An arginine on one helix of sirohydrochlorin chelatase from Tepidiphilus marks the site approached by this antibody Fv. All structures and binding outcomes here come from computation, and none has been measured.

Target: MNTTPAVILFAHGARDPQWAEPVLAVAQQLRQSLPGAFVQPAFLEFLPPGLPEAVEVALARGHRRVVLVPVFIAVGGHLREDLPRLVDSVRAAHPDVSIEVLPALGATESVRRAMADTVLEWVVGGV

Starting Fv: VH: EVQLVESGGDLVKPGGSLKLSCAASGFTFSKYWMSWVRQTPDKRLEWVATINDDGSETYYPDSVKGRFTISRDNAKNTLYLQMSSLKSEDSAMYYCARNFLSYFFLFEYWGQGTLVTVSA VL: DIVMTQSPSSLTVTAGEKVTMSCTSSQSVYHFGYLEDFLTWYQQKPGQPPKVLIYWADYRDSGVPDRFTGSGSGTDFTLTISSVQAEDLAVYYCQNDANNRYTFGGGTKLELK

Modelled complex:
């Protein structure tokens, strides 16, 4: 029985795979810090895996609780509608799975603090 | 329980044709990619064909491309392999396999196989 | 296509010994989006079809004993059996997936002395 939630880092995706490198780096750091945890990137468009594929891998690994972390500054525009619709379709396909959608990372105070601290380091350091 | 039962293996002459079938049960067949994998008499494994869930995409190694055709009938839960222009190197045990997690990258469940022998 | 090379071709060991076997690919089997090496280990016992042991280089399939460990990355992979048991007598195959093309290694036969 796997009691640790599966963590899915959800990002928009882009045709240029280099766009994804920051999300992939976060996933790799989490995997190193949390040995045995399931951490998987997933993308809305253009890049595999999509959300359905990532959830199916988590299920195969014994997870029944999925935590979806939107890797965005904010969730707006068409994404405000597209993400819930996509999540609902995955819930319908897997009714025995709990999917919790967390706030976008940019909505968290700790992430905004890290961004501000970085900018401050550049400005004070004369970069 | 996932079950895959192959049939249609036979002795055929070089240049001949044969159609293999695989009856699937115990899972939602139309959600899964399916494959054929063969094991030659020297025990080497060789992937032969893959078809996606709705049959719109198919994949083959160069050794069989143009000679073999994978197909599926989702209403009958049946996978097929049409083989033509058979050669002695096509002699093998042919396994029906279900791909991993409804998708690709490995073969999660295998049938017991059906034997194809190509001999003059 | 990617060539998978396994070594040794056979091993004879005493029960309880540690066994390692290798699989080398001619090109990287790493998938950028999944962040995993698309390398699978199969076990085939006499008279049976192959069975998945390990996928993505180091993830044990459900029900596979802890004594089986996969390791490696990129092009060089190892299957380790920490304490061989009688039921482990089999041929072990590695397999890759590169853009929906699949190739297998030649196998490593494990025998008990």
């Amino acid at each position: 029985m796997n009691t640790t939630p599966a963590v899915i880092l959800f990002a928009h995706g882009a045709r240029d795979p280099q766009w994804a490198e920051p999300v992939l780096a976060v996933a790799q750091q989490l995997r190193q810090s949390l040995p045995g945890a399931f951490v998987q990137p997933a993308f809305l468009e253009f890049l595999p895996p999509g959300l359905p594929e990532a959830v199916e891998v988590a299920l195969a690994r014994g997870h029944r609780r999925v935590v979806l972390v939107p890797v965005f500054i904010a969730v707006g525009g068409h994404l405000r509608e597209d993400l819930p619709r996509l999540v609902d379709s995955v819930r319908a396909a897997h009714p025995d799975v709990s999917i919790e959608v967390l706030p976008a990372l940019g909505a968290t105070e700790s992430v905004r603090r890290a961004m501000a601290d970085t900018v401050l380091e550049w400005v004070v350091g004369g970069v | 329980e996932v079950q895959l039962v192959e049939s249609g293996g036979d002795l055929v002459k070089p240049g001949g044709s044969l159609k293999l079938s695989c009856a699937a049960s115990g899972f939602t067949f139309s959600k899964y990619w399916m494959s054929w994998v063969r094991q030659t008499p020297d025990k080497r494994l060789e992937w032969v064909a893959t078809i996606n869930d709705d049959g719109s995409e198919t994949y083959y190694p160069d050794s069989v491309k143009g000679r073999f055709t994978i197909s599926r009938d989702n209403a009958k839960n049946t996978l097929y392999l049409q083989m033509s222009s058979l050669k002695s190197e096509d002699s093998a045990m042919y396994y029906c396999a279900r791909n991993f997690l409804s998708y690709f990258f490995l073969f999660e469940y295998w049938g017991q196989g059906t034997l194809v022998t190509v001999s003059a | 296509d990617i060539v998978m090379t396994q070594s040794p071709s056979s091993l004879t060991v005493t029960a309880g010994e540690k066994v390692t076997m290798s699989c080398t690919s001619s090109q990287s089997v790493y998938h950028f989006g999944y962040l995993e090496d698309f390398l699978t280990w199969y076990q085939q016992k006499p008279g049976q079809p192959p069975k998945v042991l390990i996928y993505w280089a180091d993830y044990r399939d459900s029900g596979v004993p802890d004594r089986f460990t996969g390791s490696g990355s990129g092009t060089d992979f190892t299957l380790t059996i920490s304490s061989v048991q009688a039921e482990d007598l089999a041929v072990y195959y590695c397999q890759n997936d590169a853009n929906n093309r699949y190739t297998f290694g030649g196998g490593t036969k494990l025998e008990l002395k």

Numbering runs sequentially along each chain. Binder residues are labelled VH or VL, and all others belong to the target. The arginine, R31, initially forms a salt bridge with VL E36 and hydrogen bonds with the backbone of VL Y34 and VL L35, all in CDR-L1. CDR-H3 lies against the helix carrying E53 and E56. The starting design is the first lead.

## Trial 1

Are VH Y103H and VL G33L together affinity-enhancing, affinity-reducing or affinity-neutral?

Prediction: Affinity-enhancing. Both enter the current lead.

VL G33 only grazed the target, whereas leucine settles against nonpolar F43, L47 and P48. VH H103 gives up tyrosine's packing on E53 and E56, and VL Y34 gains a hydrogen bond to E53. Covering the hydrophobic patch plausibly helps, but neither mutation is tested alone.

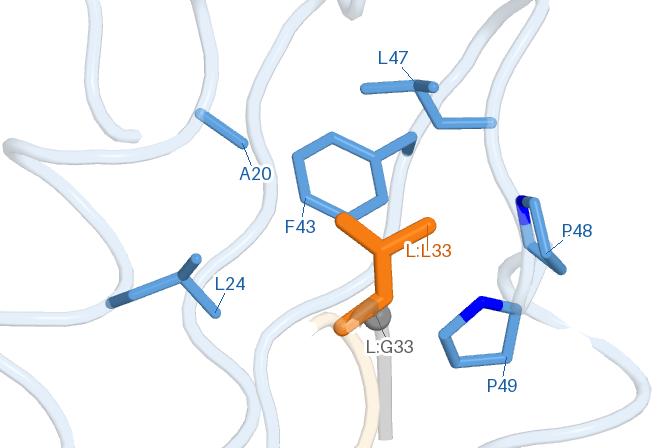
VL G33L near target F43, L47 and P48, with the old side chain gray, the new one orange and target residues blue. Each close-up shows one of several predicted models, with close polar atoms joined by dashes; the description keeps to bonds found in a majority of the models.

## Trial 2

Would VL F32I count as affinity maturation?

Prediction: No, affinity stays about flat.

Phenylalanine rests on P17 and L24, while isoleucine just brushes L24. The ring's contacts seem dispensable, though the lead keeps it.

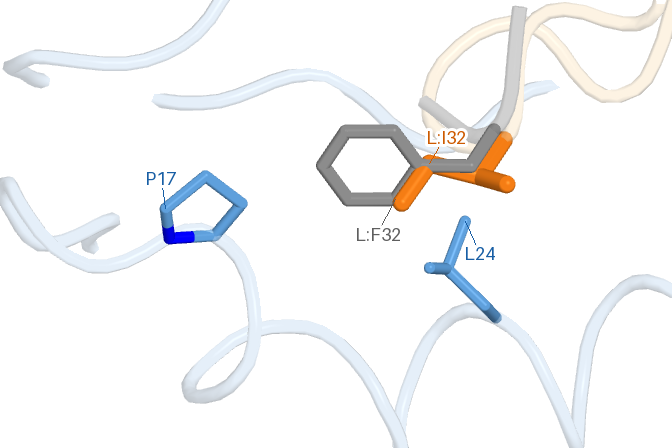
VL F32I beside target P17 and L24.

## Trial 3

Carrying VH H103Y and VL E36W, how would the binder fare against the current lead?

Prediction: Likely worse.

VL W36 trades the R31 salt bridge for packing on R31, F38 and R61 and a hydrogen bond to Q40. VH Y103 packs on E53, but VL L33 loses F43. Either mutation could be responsible, and neither is kept.

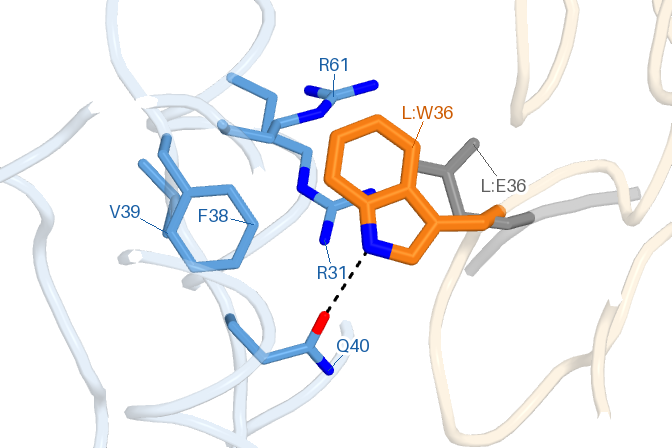
VL E36W among target R31, F38, Q40 and R61.

## Trial 4

If we swap in VL L35Y, does the binder hold on differently?

Prediction: Yes, it loses much of its hold.

Leucine nestles among L24, Q28, R31 and P41. The variant has no reliable pose, perhaps because this niche cannot accommodate tyrosine's polar tip.

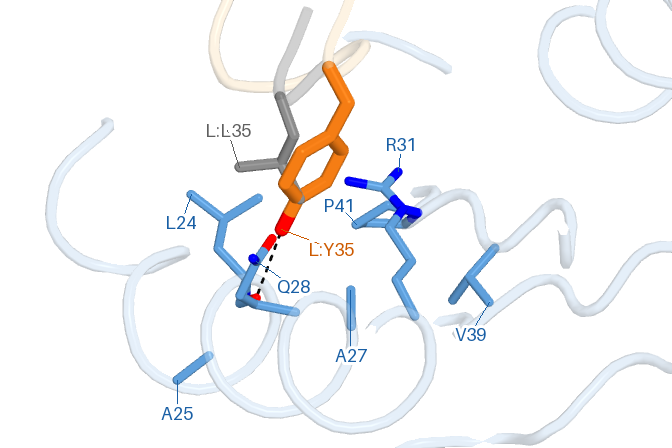
VL L35Y with target L24, Q28, R31 and P41.

## Trial 5

Is VH L101K expected to increase affinity?

Prediction: No, a decrease is expected.

Leucine lies against E53 and E56, yet lysine makes no lasting contact with either acid. Nonpolar packing along their side chains appears more useful than an opposite charge.

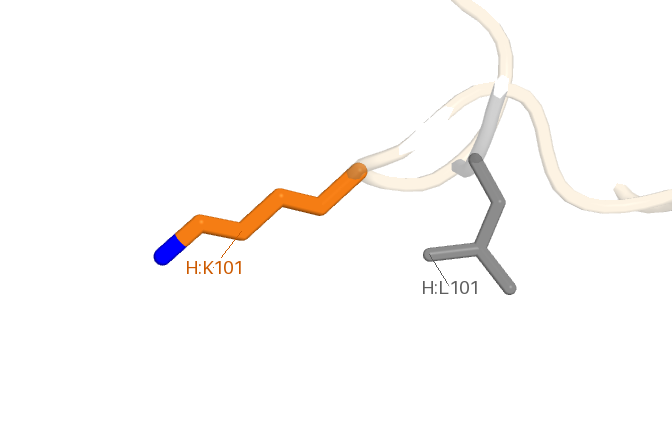
VH L101K, with the old binder laid onto the new pose and no target residue close enough to draw.

## Trial 6

Do VL L33F and VL Y34R together enhance, reduce or preserve affinity?

Prediction: They reduce it sharply.

VL F33 leaves F43 and reaches P17 and A20. VL R34 forms a salt bridge with E53, and its backbone bonds to Q40 instead of R31. The contacts do not readily explain so large a loss, and the blame cannot be divided.

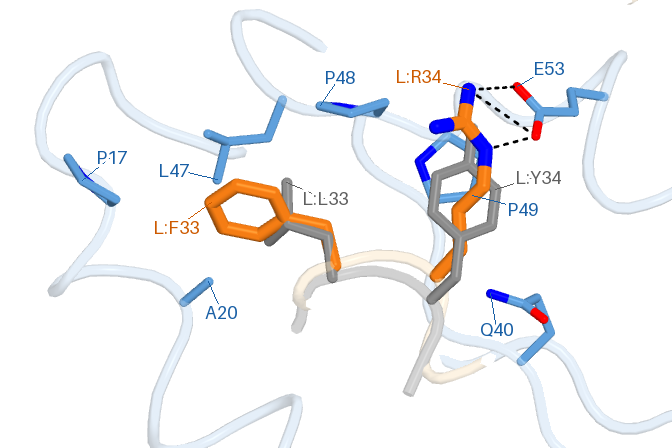
VL L33F and VL Y34R near target P17, A20, P48 and E53.

## Trial 7

Would VL Y34D mature affinity?

Prediction: No, it erodes affinity severely.

Tyrosine covers P48, P49 and E53 and hydrogen-bonds to E53. With aspartate, no dependable pose emerges. Losing the ring and placing one acid beside another probably both hurt.

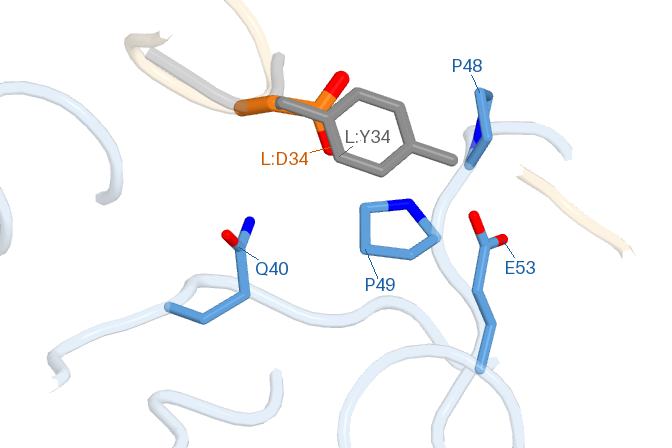
VL Y34D laid onto the earlier design's pose, near target P48, P49 and E53.

## Trial 8

How would VL Y59S fare relative to the current lead?

Prediction: Likely on par.

In CDR-L2, tyrosine's packing against R61 gives way to a serine hydrogen bond with the same residue, apparently an even trade. The lead retains tyrosine.

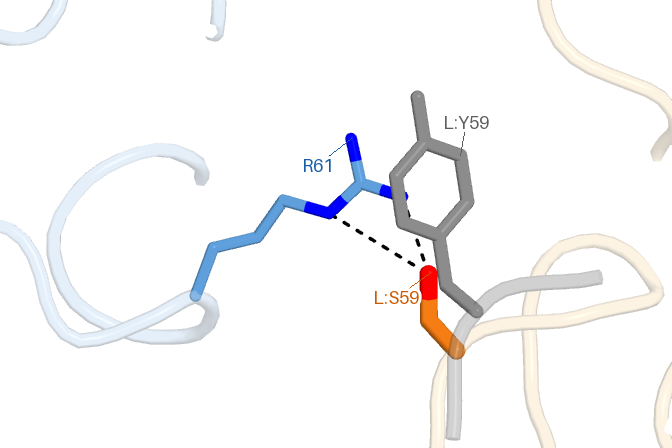
VL Y59S beside target R61.

## Trial 9

With VL F32L and VL L35F swapped in, does the binder's grip change?

Prediction: Yes, it weakens greatly.

The original residues flank L24, with VL F32 also touching P17. Exchanging their side chains leaves no credible pose, so the contacts cannot show which mutation is at fault.

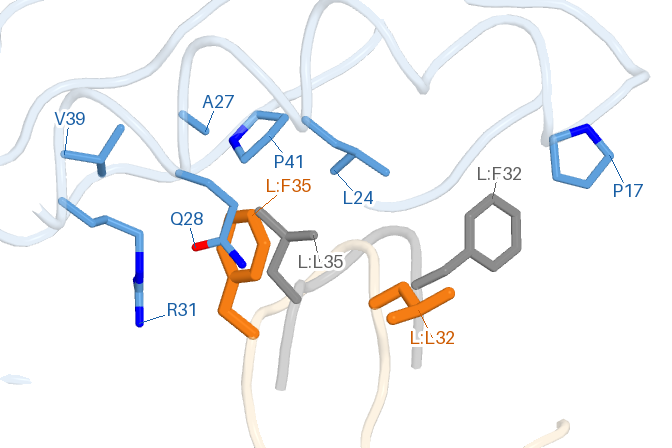
VL L35F and VL F32L near target P17, L24, Q28 and R31.

## Trial 10

Should VL L35F alone raise affinity?

Prediction: No, little change is expected, and the lead stands.

Phenylalanine keeps leucine's packing partners and adds A27, but the R31 salt bridge and both backbone bonds to R31 disappear. Since a ring fits, trial 4 probably reflects the hydroxyl, and trial 9 either VL F32L or the combination.

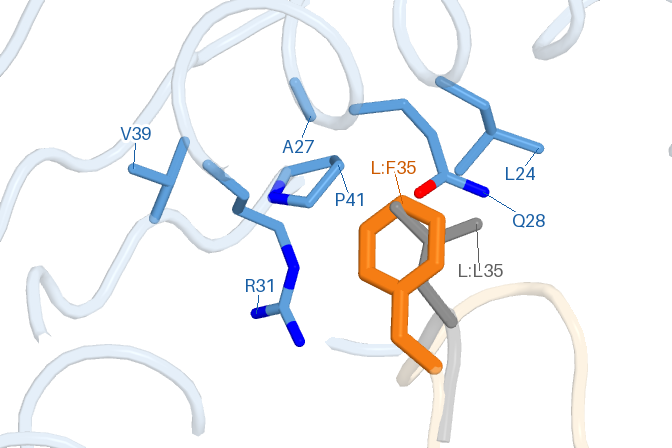
VL L35F among target L24, A27, Q28, R31 and P41.

## Trial 11

Is pairing VH Y32T with VH L101R affinity-enhancing, affinity-reducing or affinity-neutral?

Prediction: Affinity-reducing.

VH position 32 has no stable target contact before or after. VH R101 merely skims E56, losing leucine's packing. This echoes the lysine result, although an indirect effect of VH Y32T remains possible.

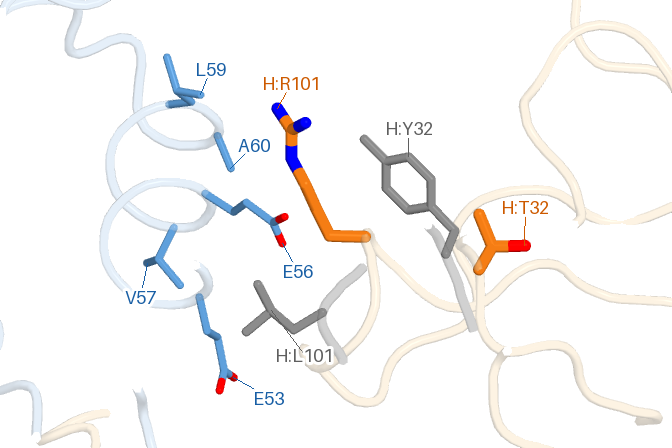
VH L101R and VH Y32T, with target E53, E56, V57 and A60.

## Trial 12

Would VL Y34W plus VL E36W be affinity-maturing?

Prediction: Yes, affinity matures. Both join the current lead.

VL W34 loses tyrosine's hydrogen bond to E53 but spreads across Q40, P49, E53 and V57, its backbone bonding to both R31 and Q40. VL W36 replaces the salt bridge with the contacts seen in trial 3. That earlier loss may therefore stem from VH H103Y, or VL W36 may need its tryptophan neighbour.

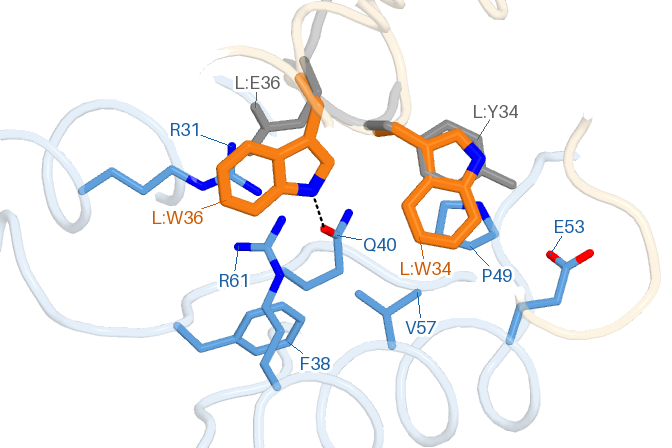
VL Y34W and VL E36W among target R31, F38, Q40, P49, V57 and R61.

## Trial 13

Were the binder to carry VL Y55W, how would it compare with the current lead?

Prediction: Likely better, so it becomes the lead.

This framework tyrosine packs only against R61. Tryptophan extends along the helix to V57 and A60, and VL W34 gains A54. The wider ring probably buries more nonpolar surface.

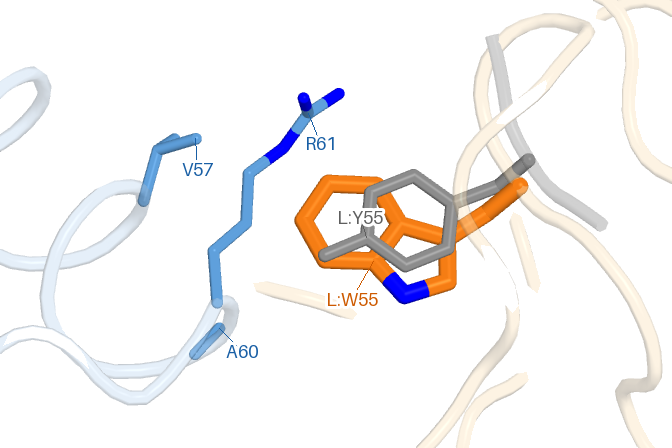
VL Y55W against target V57, A60 and R61.

## Trial 14

Do VL H31S and VL L33Y alter the binder's hold?

Prediction: Yes, it loosens.

VL S31 loses histidine's faint touch on P48. VL Y33 abandons F43 for P17 and A20, as phenylalanine did, and VL F32 loses P17. Aromatics may fit this patch poorly, though neither is tested alone.

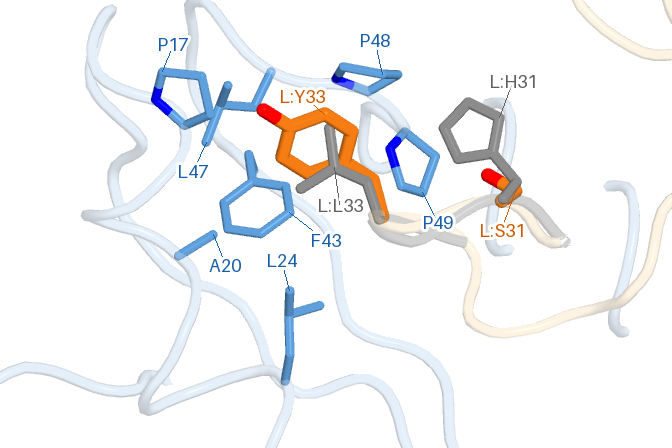
VL L33Y and VL H31S near target P17, A20, F43 and P48.

## Trial 15

Are VL W34Q and VL Y59R expected to increase affinity?

Prediction: No, a large decrease is expected.

No trustworthy pose remains. Glutamine removes the broad ring spanning Q40, P49 and V57, while arginine puts a positive charge beside R61. Either could contribute.

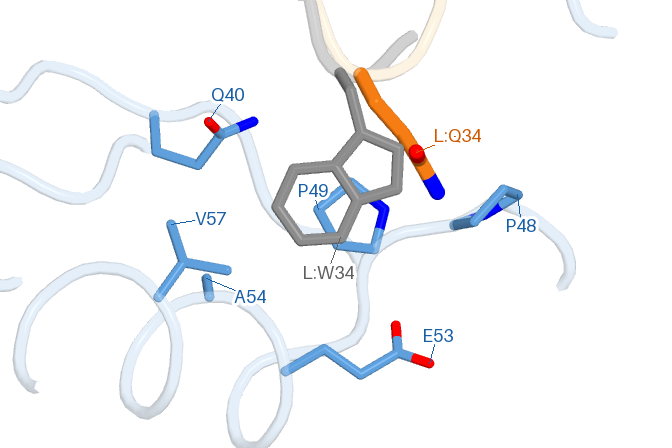
VL W34Q laid onto the earlier design's pose, near target Q40, P49, E53 and V57.

## Trial 16

Does VL W36E enhance, reduce or preserve affinity?

Prediction: It reduces affinity.

Glutamate forms salt bridges with both R31 and R61, but gives up F38 and the Q40 hydrogen bond, and VL W34 loses its backbone bond to Q40. This single mutation shows tryptophan is favored in this lead, perhaps because exposed ion pairs gain little in water.

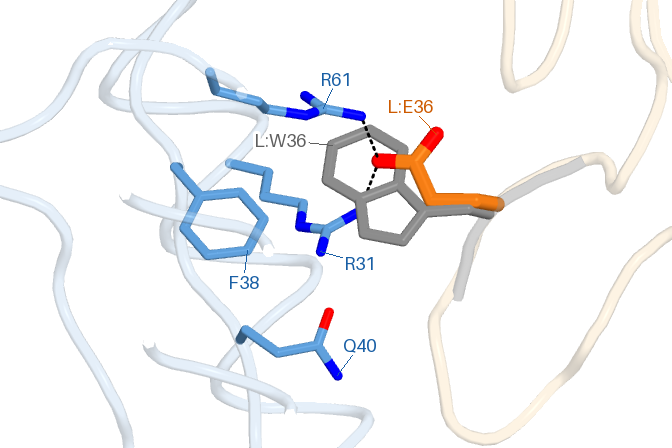
VL W36E among target R31, F38, Q40 and R61.

## What the target wants

The best design comes from trial 13 and carries VH Y103H with VL G33L, Y34W, E36W and Y55W. It is predicted to bind far better than the start, with a confidently modelled interface.

Final Fv: VH: EVQLVESGGDLVKPGGSLKLSCAASGFTFSKYWMSWVRQTPDKRLEWVATINDDGSETYYPDSVKGRFTISRDNAKNTLYLQMSSLKSEDSAMYYCARNFLSHFFLFEYWGQGTLVTVSA VL: DIVMTQSPSSLTVTAGEKVTMSCTSSQSVYHFLWLWDFLTWYQQKPGQPPKVLIWWADYRDSGVPDRFTGSGSGTDFTLTISSVQAEDLAVYYCQNDANNRYTFGGGTKLELK

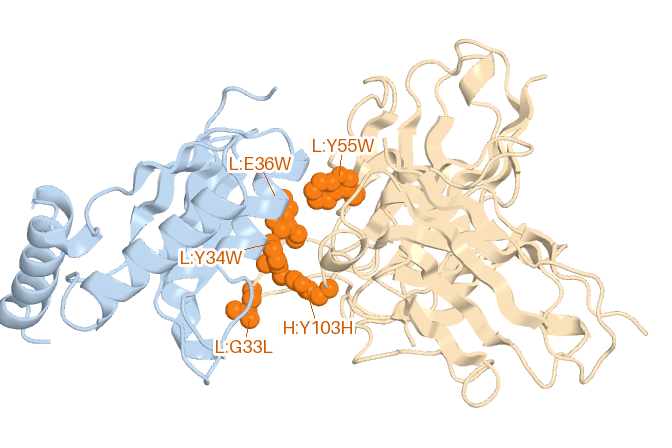
The whole final complex, with the target pale blue, the binder pale orange and side chains that differ from the start as orange spheres.

The predictions favor a hydrophobic CDR-L1 whose backbone bonds to R31 and Q40. VL 33 suits leucine against F43, L47 and P48, and VL 34 a broad aromatic over P49 and V57. VL 35 takes leucine or phenylalanine beside L24. Tryptophan is preferred at VL 36, against R31, F38 and R61, and at VL 55, along V57, A60 and R61. In CDR-H3, the favored design keeps leucine at VH 101 and histidine at VH 103, beside E53. VL 32 tolerates isoleucine and VL 59 serine.

The predictions argue against tyrosine at VL 35, aspartate at VL 34 and, less certainly, aromatics at VL 33. Above all, they discourage trading packing for charge: the site is rich in arginine and glutamate, yet every variant that adds a complementary charge is predicted to bind less well.